Engineer: The target is a bacterial ethanolamine utilization protein, possibly just one domain of it.

Target sequence: MKKIMLIGRTSCGKTTLTQKLMNEEVKYKKTQAVSYKSRIIDTPGEYVENKIYYKSLLVLSADAKIIILVQSAIDGATLFPPKFSTMFPKKEVIGLVTKIDLEGADIERSKRFLLEAGATEVFTIGLNDKKGLEAIKKRLVMNES

Starting binder: SPYEDLDQEKYEKMSNRERYEVAKLILPELEALGDDEINQAWIRLIREEMAYLRELIEEEENQ

What is the site like?

Analyst: It centres on a largely hydrophobic helical stretch, target Ile52 to Asp63, with neighbouring strand and loop residues. The binder meets it with three helices. All structures and binding effects here are computed, not measured.

Engineer: Starting from that binder, what does Ile26→Lys/Asn39→Tyr do?

Analyst: It is far inferior by the score, with no reliable pose. Binder Ile26 lay against target Ile52, Lys55, Ser56 and Val59, and Asn39 hydrogen-bonded to target Tyr53. A positive charge beside Lys55, or a bulky ring at 39, may fit poorly.

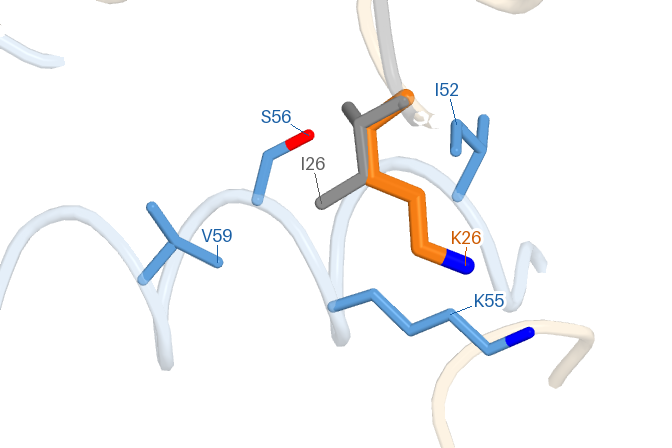
Ile26→Lys overlaid on the earlier pose, old side chain gray, new orange, and target Ile52, Lys55, Ser56 and Val59 blue. These views use one predicted model apiece and draw its polar contacts as dashes; the text follows the consensus of the predictions, so the two can differ.

Engineer: And Leu6→Arg/Leu30→Glu?

Analyst: That is predicted to impair binding severely, and placement becomes uncertain. Leu6 covered target Lys55 and Leu58, and Leu30 covered target Ile52 and Tyr53. Charges probably suit these greasy contacts badly.

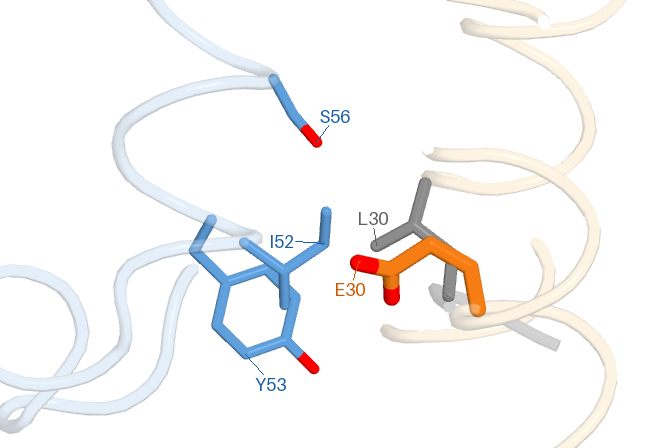
Leu30→Glu on the earlier pose, beside target Ile52 and Tyr53.

Engineer: What about Ser1→Thr/Glu12→Pro/Arg19→Gln?

Analyst: Far inferior by the score, without a dependable pose. Ser1 had no steady contact, but Glu12 and Arg19 formed salt bridges with target Lys91 and Asp63. Both charges go, and proline may distort the first helix.

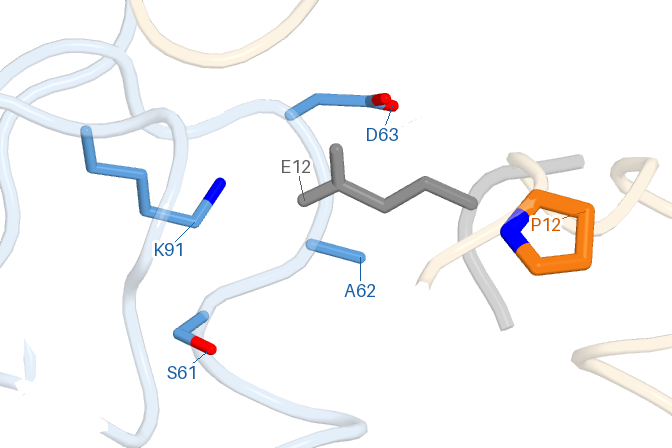
Glu12→Pro on the earlier pose, near target Asp63 and Lys91.

Engineer: Asp5→Phe/Ile38→Glu?

Analyst: The pair is predicted to impair binding greatly, leaving no trustworthy pose. Asp5 only grazed target Lys55, and Ile38 target Asp42. Repulsion from that aspartate is possible, but such faint contacts explain little.

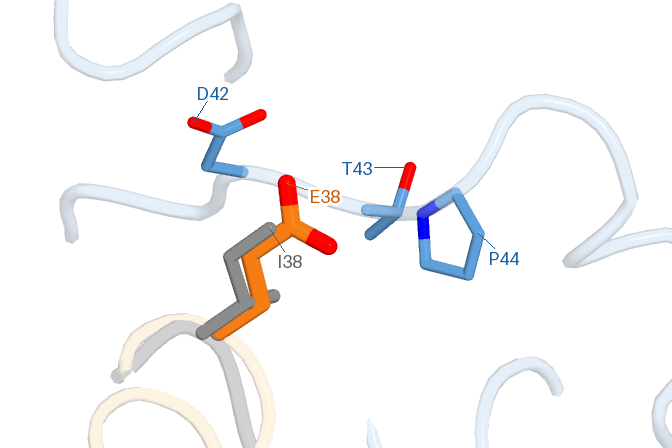
Ile38→Glu on the earlier pose, near target Asp42 and Pro44.

Engineer: How does Tyr11→Asp/Leu45→Phe fare?

Analyst: It is much inferior by the score, with no convincing placement. Tyr11 rested on target Val59 and Ala62, and Leu45 on target Leu60. Aspartate removes a broad packing surface, while phenylalanine may crowd its neighbours.

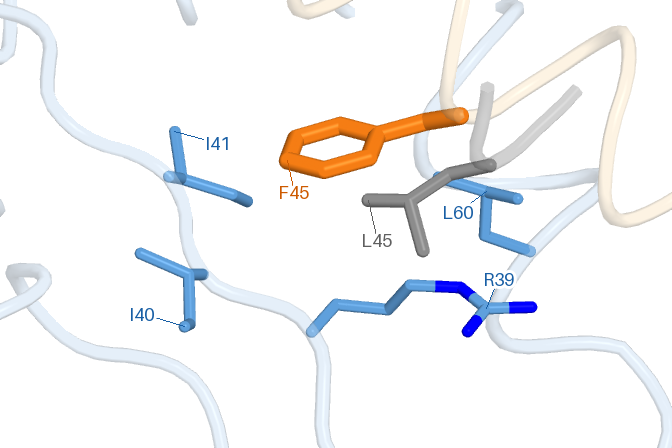
Leu45→Phe with target Ile41 and Leu60.

Engineer: Take Gln8→Leu/Ala41→Thr/Glu49→Lys.

Analyst: This is predicted to improve binding and becomes the working design. The pose shifts. Position 8 trades a hydrogen bond to target Ser61 for packing against Leu58, Ala62, Phe88 and Pro89, a patch suited to leucine. Binder Thr41 reaches target Pro44. Position 49 leaves its salt bridges with target Lys37 and Arg39, pairing instead with Asp63 and hydrogen-bonding to Val59's backbone. Any of the three could contribute.

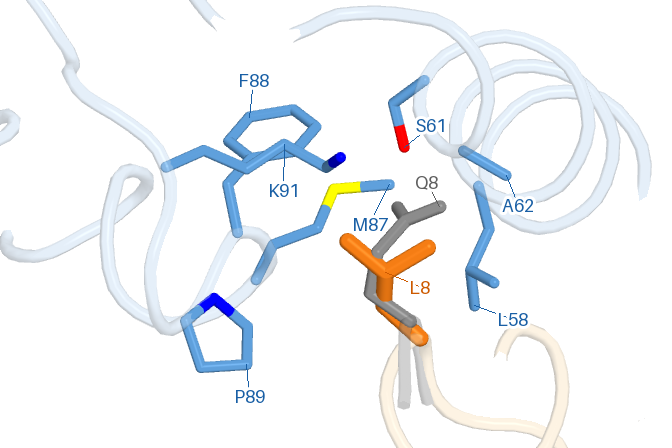
Gln8→Leu among target Leu58, Ala62, Phe88 and Pro89.

Engineer: From there, Tyr11→Ile/Leu45→Phe?

Analyst: By the score, it is far inferior. Ile11 keeps tyrosine's partners, target Leu58, Val59 and Ala62, while Phe45 holds target Leu60 but exchanges Thr43 for Tyr36. The pose moves and binder Ile38 loses target Pro44 and Glu46, suggesting a shape mismatch.

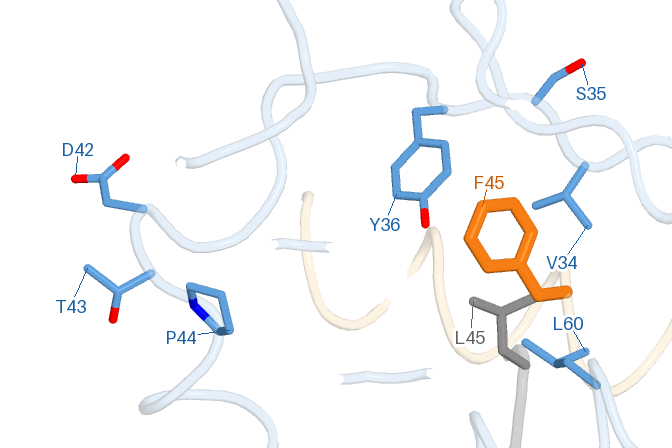
Leu45→Phe near target Tyr36, Thr43 and Leu60.

Engineer: What about Asp7→Thr/Tyr11→Phe?

Analyst: It is about level by the score, so the working design stays. Position 7 still just brushes target Leu58. Phe11 loses Leu58 but keeps target Val59 and Ala62, so the tyrosine hydroxyl seems dispensable.

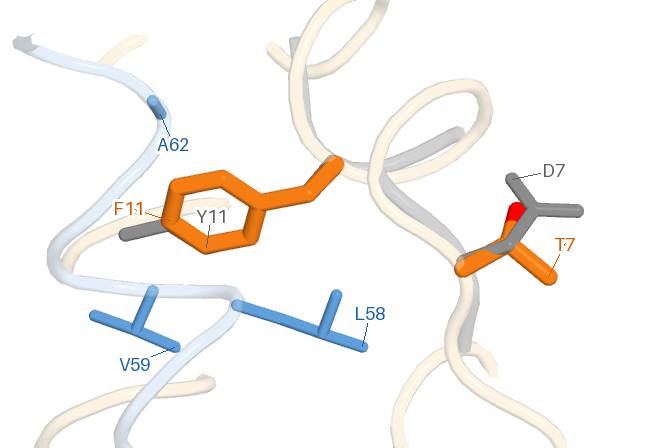
Tyr11→Phe and Asp7→Thr with target Leu58, Val59 and Ala62.

Engineer: And Leu6→Gln/Glu12→Tyr/Lys49→Tyr?

Analyst: Together they are predicted to impair binding sharply. Gln6 lets go of target Leu58. The tyrosines pack on the target, and Tyr49 hydrogen-bonds to its Asp63, but both positions lose their salt bridges. In the shifted pose, binder Leu8 also leaves target Ala62 and Phe88. The new packing apparently cannot compensate.

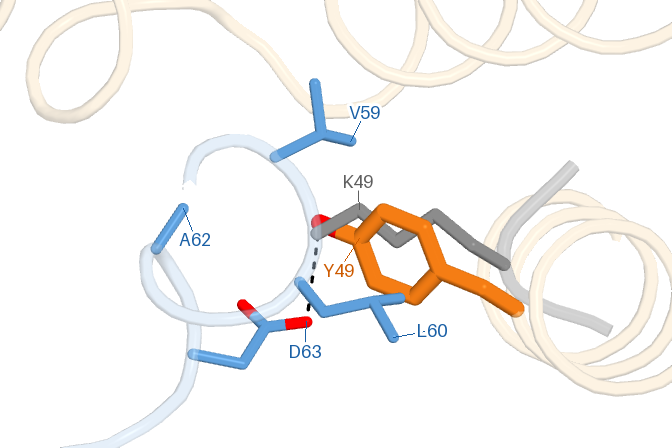
Lys49→Tyr beside target Val59, Leu60 and Asp63.

Engineer: Tyr11→Arg/Leu45→Glu?

Analyst: That design is far inferior by the score. Arg11 retains only target Leu58 and Glu45 only target Leu60, and binder Leu8 loses much of its patch as the pose shifts. Charged groups likely cover this nonpolar surface poorly.

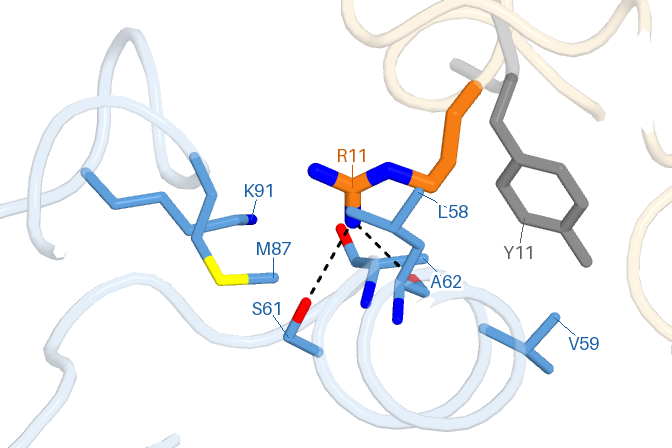
Tyr11→Arg near target Leu58, Val59 and Ala62.

Engineer: What happens with Glu4→Leu/Leu30→Met?

Analyst: Predicted binding is essentially unchanged, and neither mutation is kept. Leu4, previously out of steady contact, skims target Lys55. Met30 preserves packing on target Ile52 and Tyr53 and adds Ser56, so another flexible hydrophobe seems acceptable.

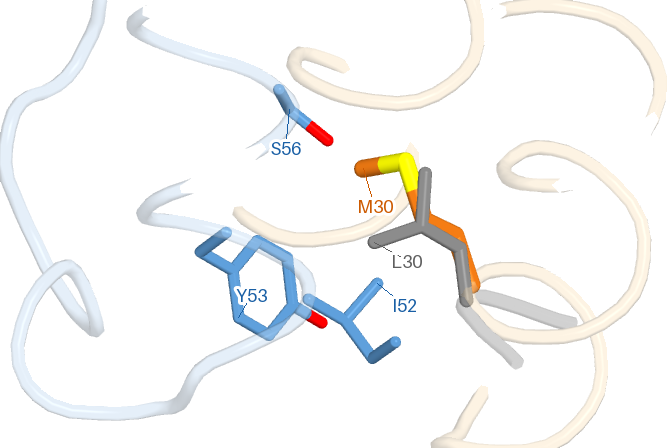
Leu30→Met against target Ile52, Tyr53 and Ser56.

Engineer: Leu33→Lys/Ile38→Gln/Ile46→Val?

Analyst: The set is predicted to impair binding heavily. Lys33 still lies on target Ile52 and Tyr53, but brings a charge. Gln38 gains a hydrogen bond to target Asp42's backbone while losing Glu46 and Tyr47. The shorter Val46 hardly reaches target Ser56 and Leu60. Thinner hydrophobic packing is a plausible cause.

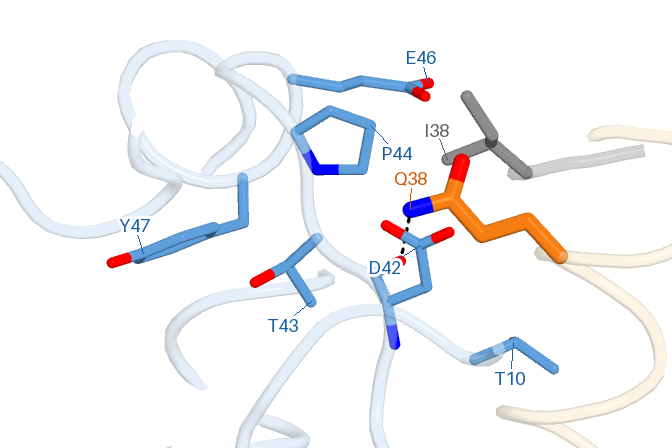
Ile38→Gln near target Asp42, Pro44, Glu46 and Tyr47.

Engineer: How about Glu12→Gln/Asn39→Leu/Trp42→Phe?

Analyst: It is inferior by the score. Gln12 swaps the salt bridge with target Lys91 for a hydrogen bond to Ala62's backbone. Leu39 touches target Tyr53 but cannot hydrogen-bond, and Phe42 loses target Leu60 while gaining Thr43. The lost polar links may matter.

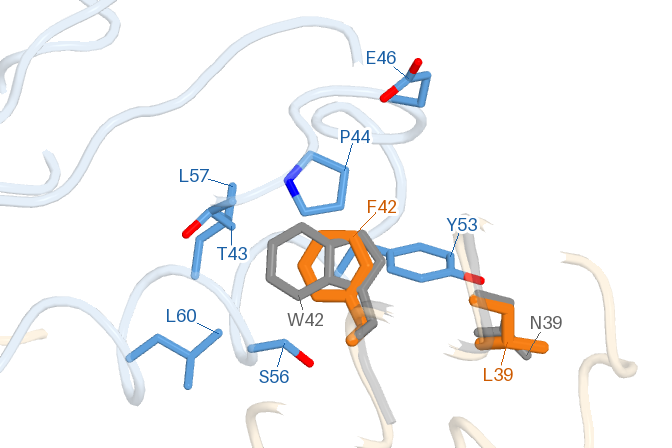
Trp42→Phe and Asn39→Leu around target Pro44, Tyr53 and Leu57.

Engineer: And Ile38→Tyr/Lys49→Gly?

Analyst: Far inferior by the score, with a shifted pose. Tyr38 abandons target Pro44, Glu46 and Tyr47 for Tyr53. Gly49 loses the links to target Val59 and Asp63, and may also loosen its helix.

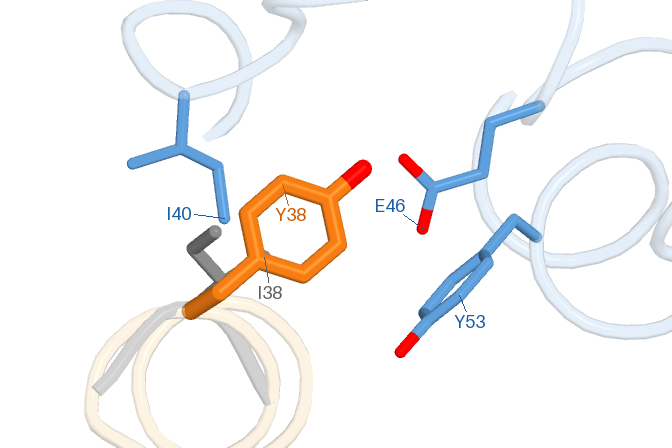
Ile38→Tyr, with the old binder laid onto the new pose, near target Glu46 and Tyr53.

Engineer: What does Ile26→Asn/Trp42→His do?

Analyst: It is superior by the score and is now the working design. Asn26 gives up target Val59 but hydrogen-bonds to Ile52's backbone. His42 keeps tryptophan's contacts with target Pro44, Tyr53, Ser56 and Leu57, drops Leu60, and hydrogen-bonds to Ser56. Binder Glu29 also gains a salt bridge with target Lys55. Compact polar groups seem welcome here when they find partners, though the two mutations' effects cannot be separated.

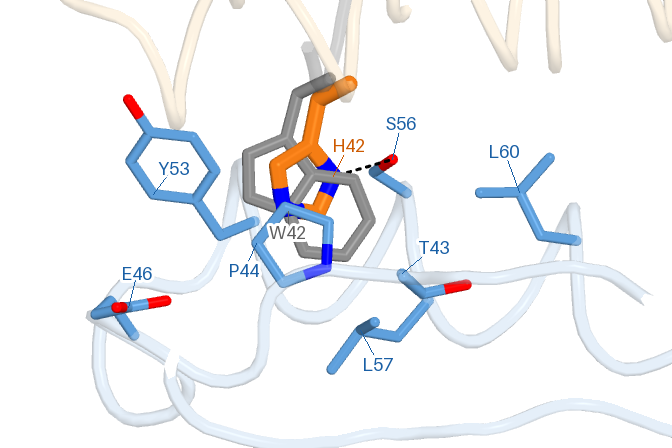
Trp42→His among target Pro44, Tyr53, Ser56 and Leu57.

Engineer: On that design, Ile38→Tyr/Lys49→Met/Tyr52→Leu?

Analyst: This is predicted to impair binding drastically, and no reliable pose emerges. Binder Tyr52 only brushed target Asp63. Methionine cannot replace Lys49's salt bridge to that residue, and tyrosine may be too large for Ile38's place against target Pro44, Glu46 and Tyr47.

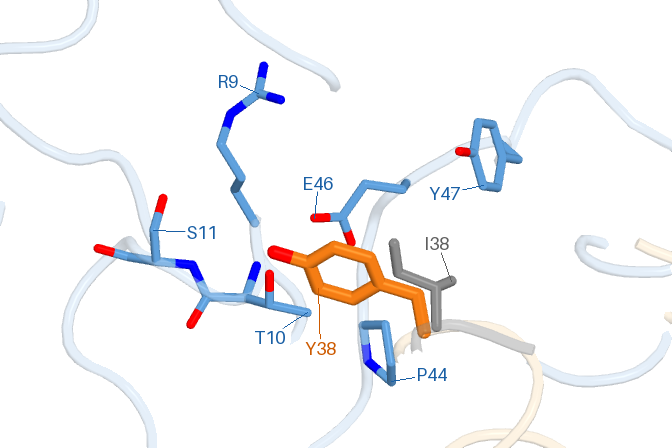
Ile38→Tyr on the earlier pose, beside target Pro44, Glu46 and Tyr47.

Engineer: Asp7→Thr/Asn39→Thr?

Analyst: The pair is predicted to improve binding and is carried forward. Thr7 still grazes target Leu58, and Thr39, like asparagine, both touches and hydrogen-bonds to target Tyr53. These nearly unchanged contacts do not explain the gain.

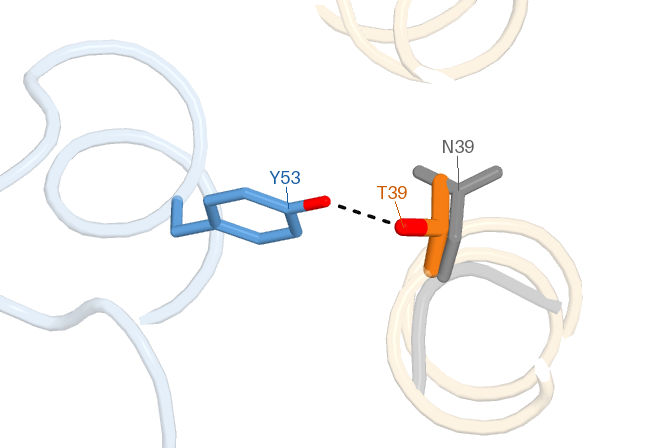
Asn39→Thr beside target Tyr53.

Engineer: Which design is best overall?

Analyst: That last one, far superior to the start by the score, with a confidently modelled interface. It carries Asp7→Thr/Gln8→Leu/Ile26→Asn/Asn39→Thr/Ala41→Thr/Trp42→His/Glu49→Lys.

Final binder: SPYEDLTLEKYEKMSNRERYEVAKLNLPELEALGDDEITQTHIRLIREKMAYLRELIEEEENQ

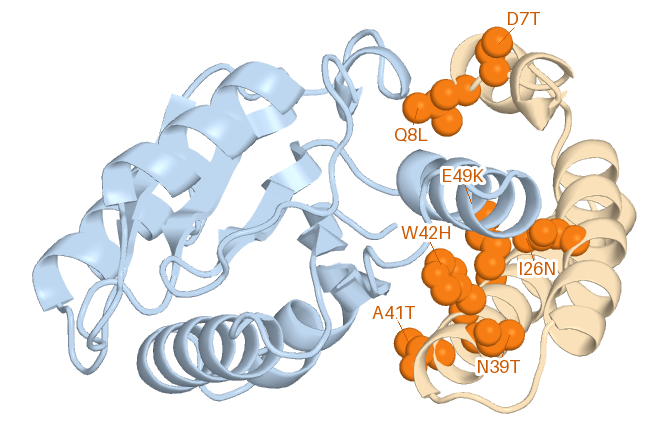
The final complex, target pale blue and binder pale orange, with side chains that differ from the start as orange spheres.

Engineer: So what does this target want?

Analyst: The predictions favor hydrophobic cover with well-placed polar links. On the binder, that means leucine at 8 for the target's Leu58, Phe88 and Pro89 patch, an aromatic at 11 over target Val59 and Ala62, and leucine or methionine at 30 against target Ile52 and Tyr53. Leu6, Leu33, Ile38, Leu45 and Ile46 complete the cover.

Binder Asn26, Thr39 and His42 hydrogen-bond to target Ile52, Tyr53 and Ser56 respectively, while binder Glu12, Glu29 and Lys49 pair with target Lys91, Lys55 and Asp63.

The predictions disfavor charges at the hydrophobic positions, bulky rings at 38, 39 or 45, and giving up the charges at 12 or 49. Since mutations always come in groups, each preference remains an inference.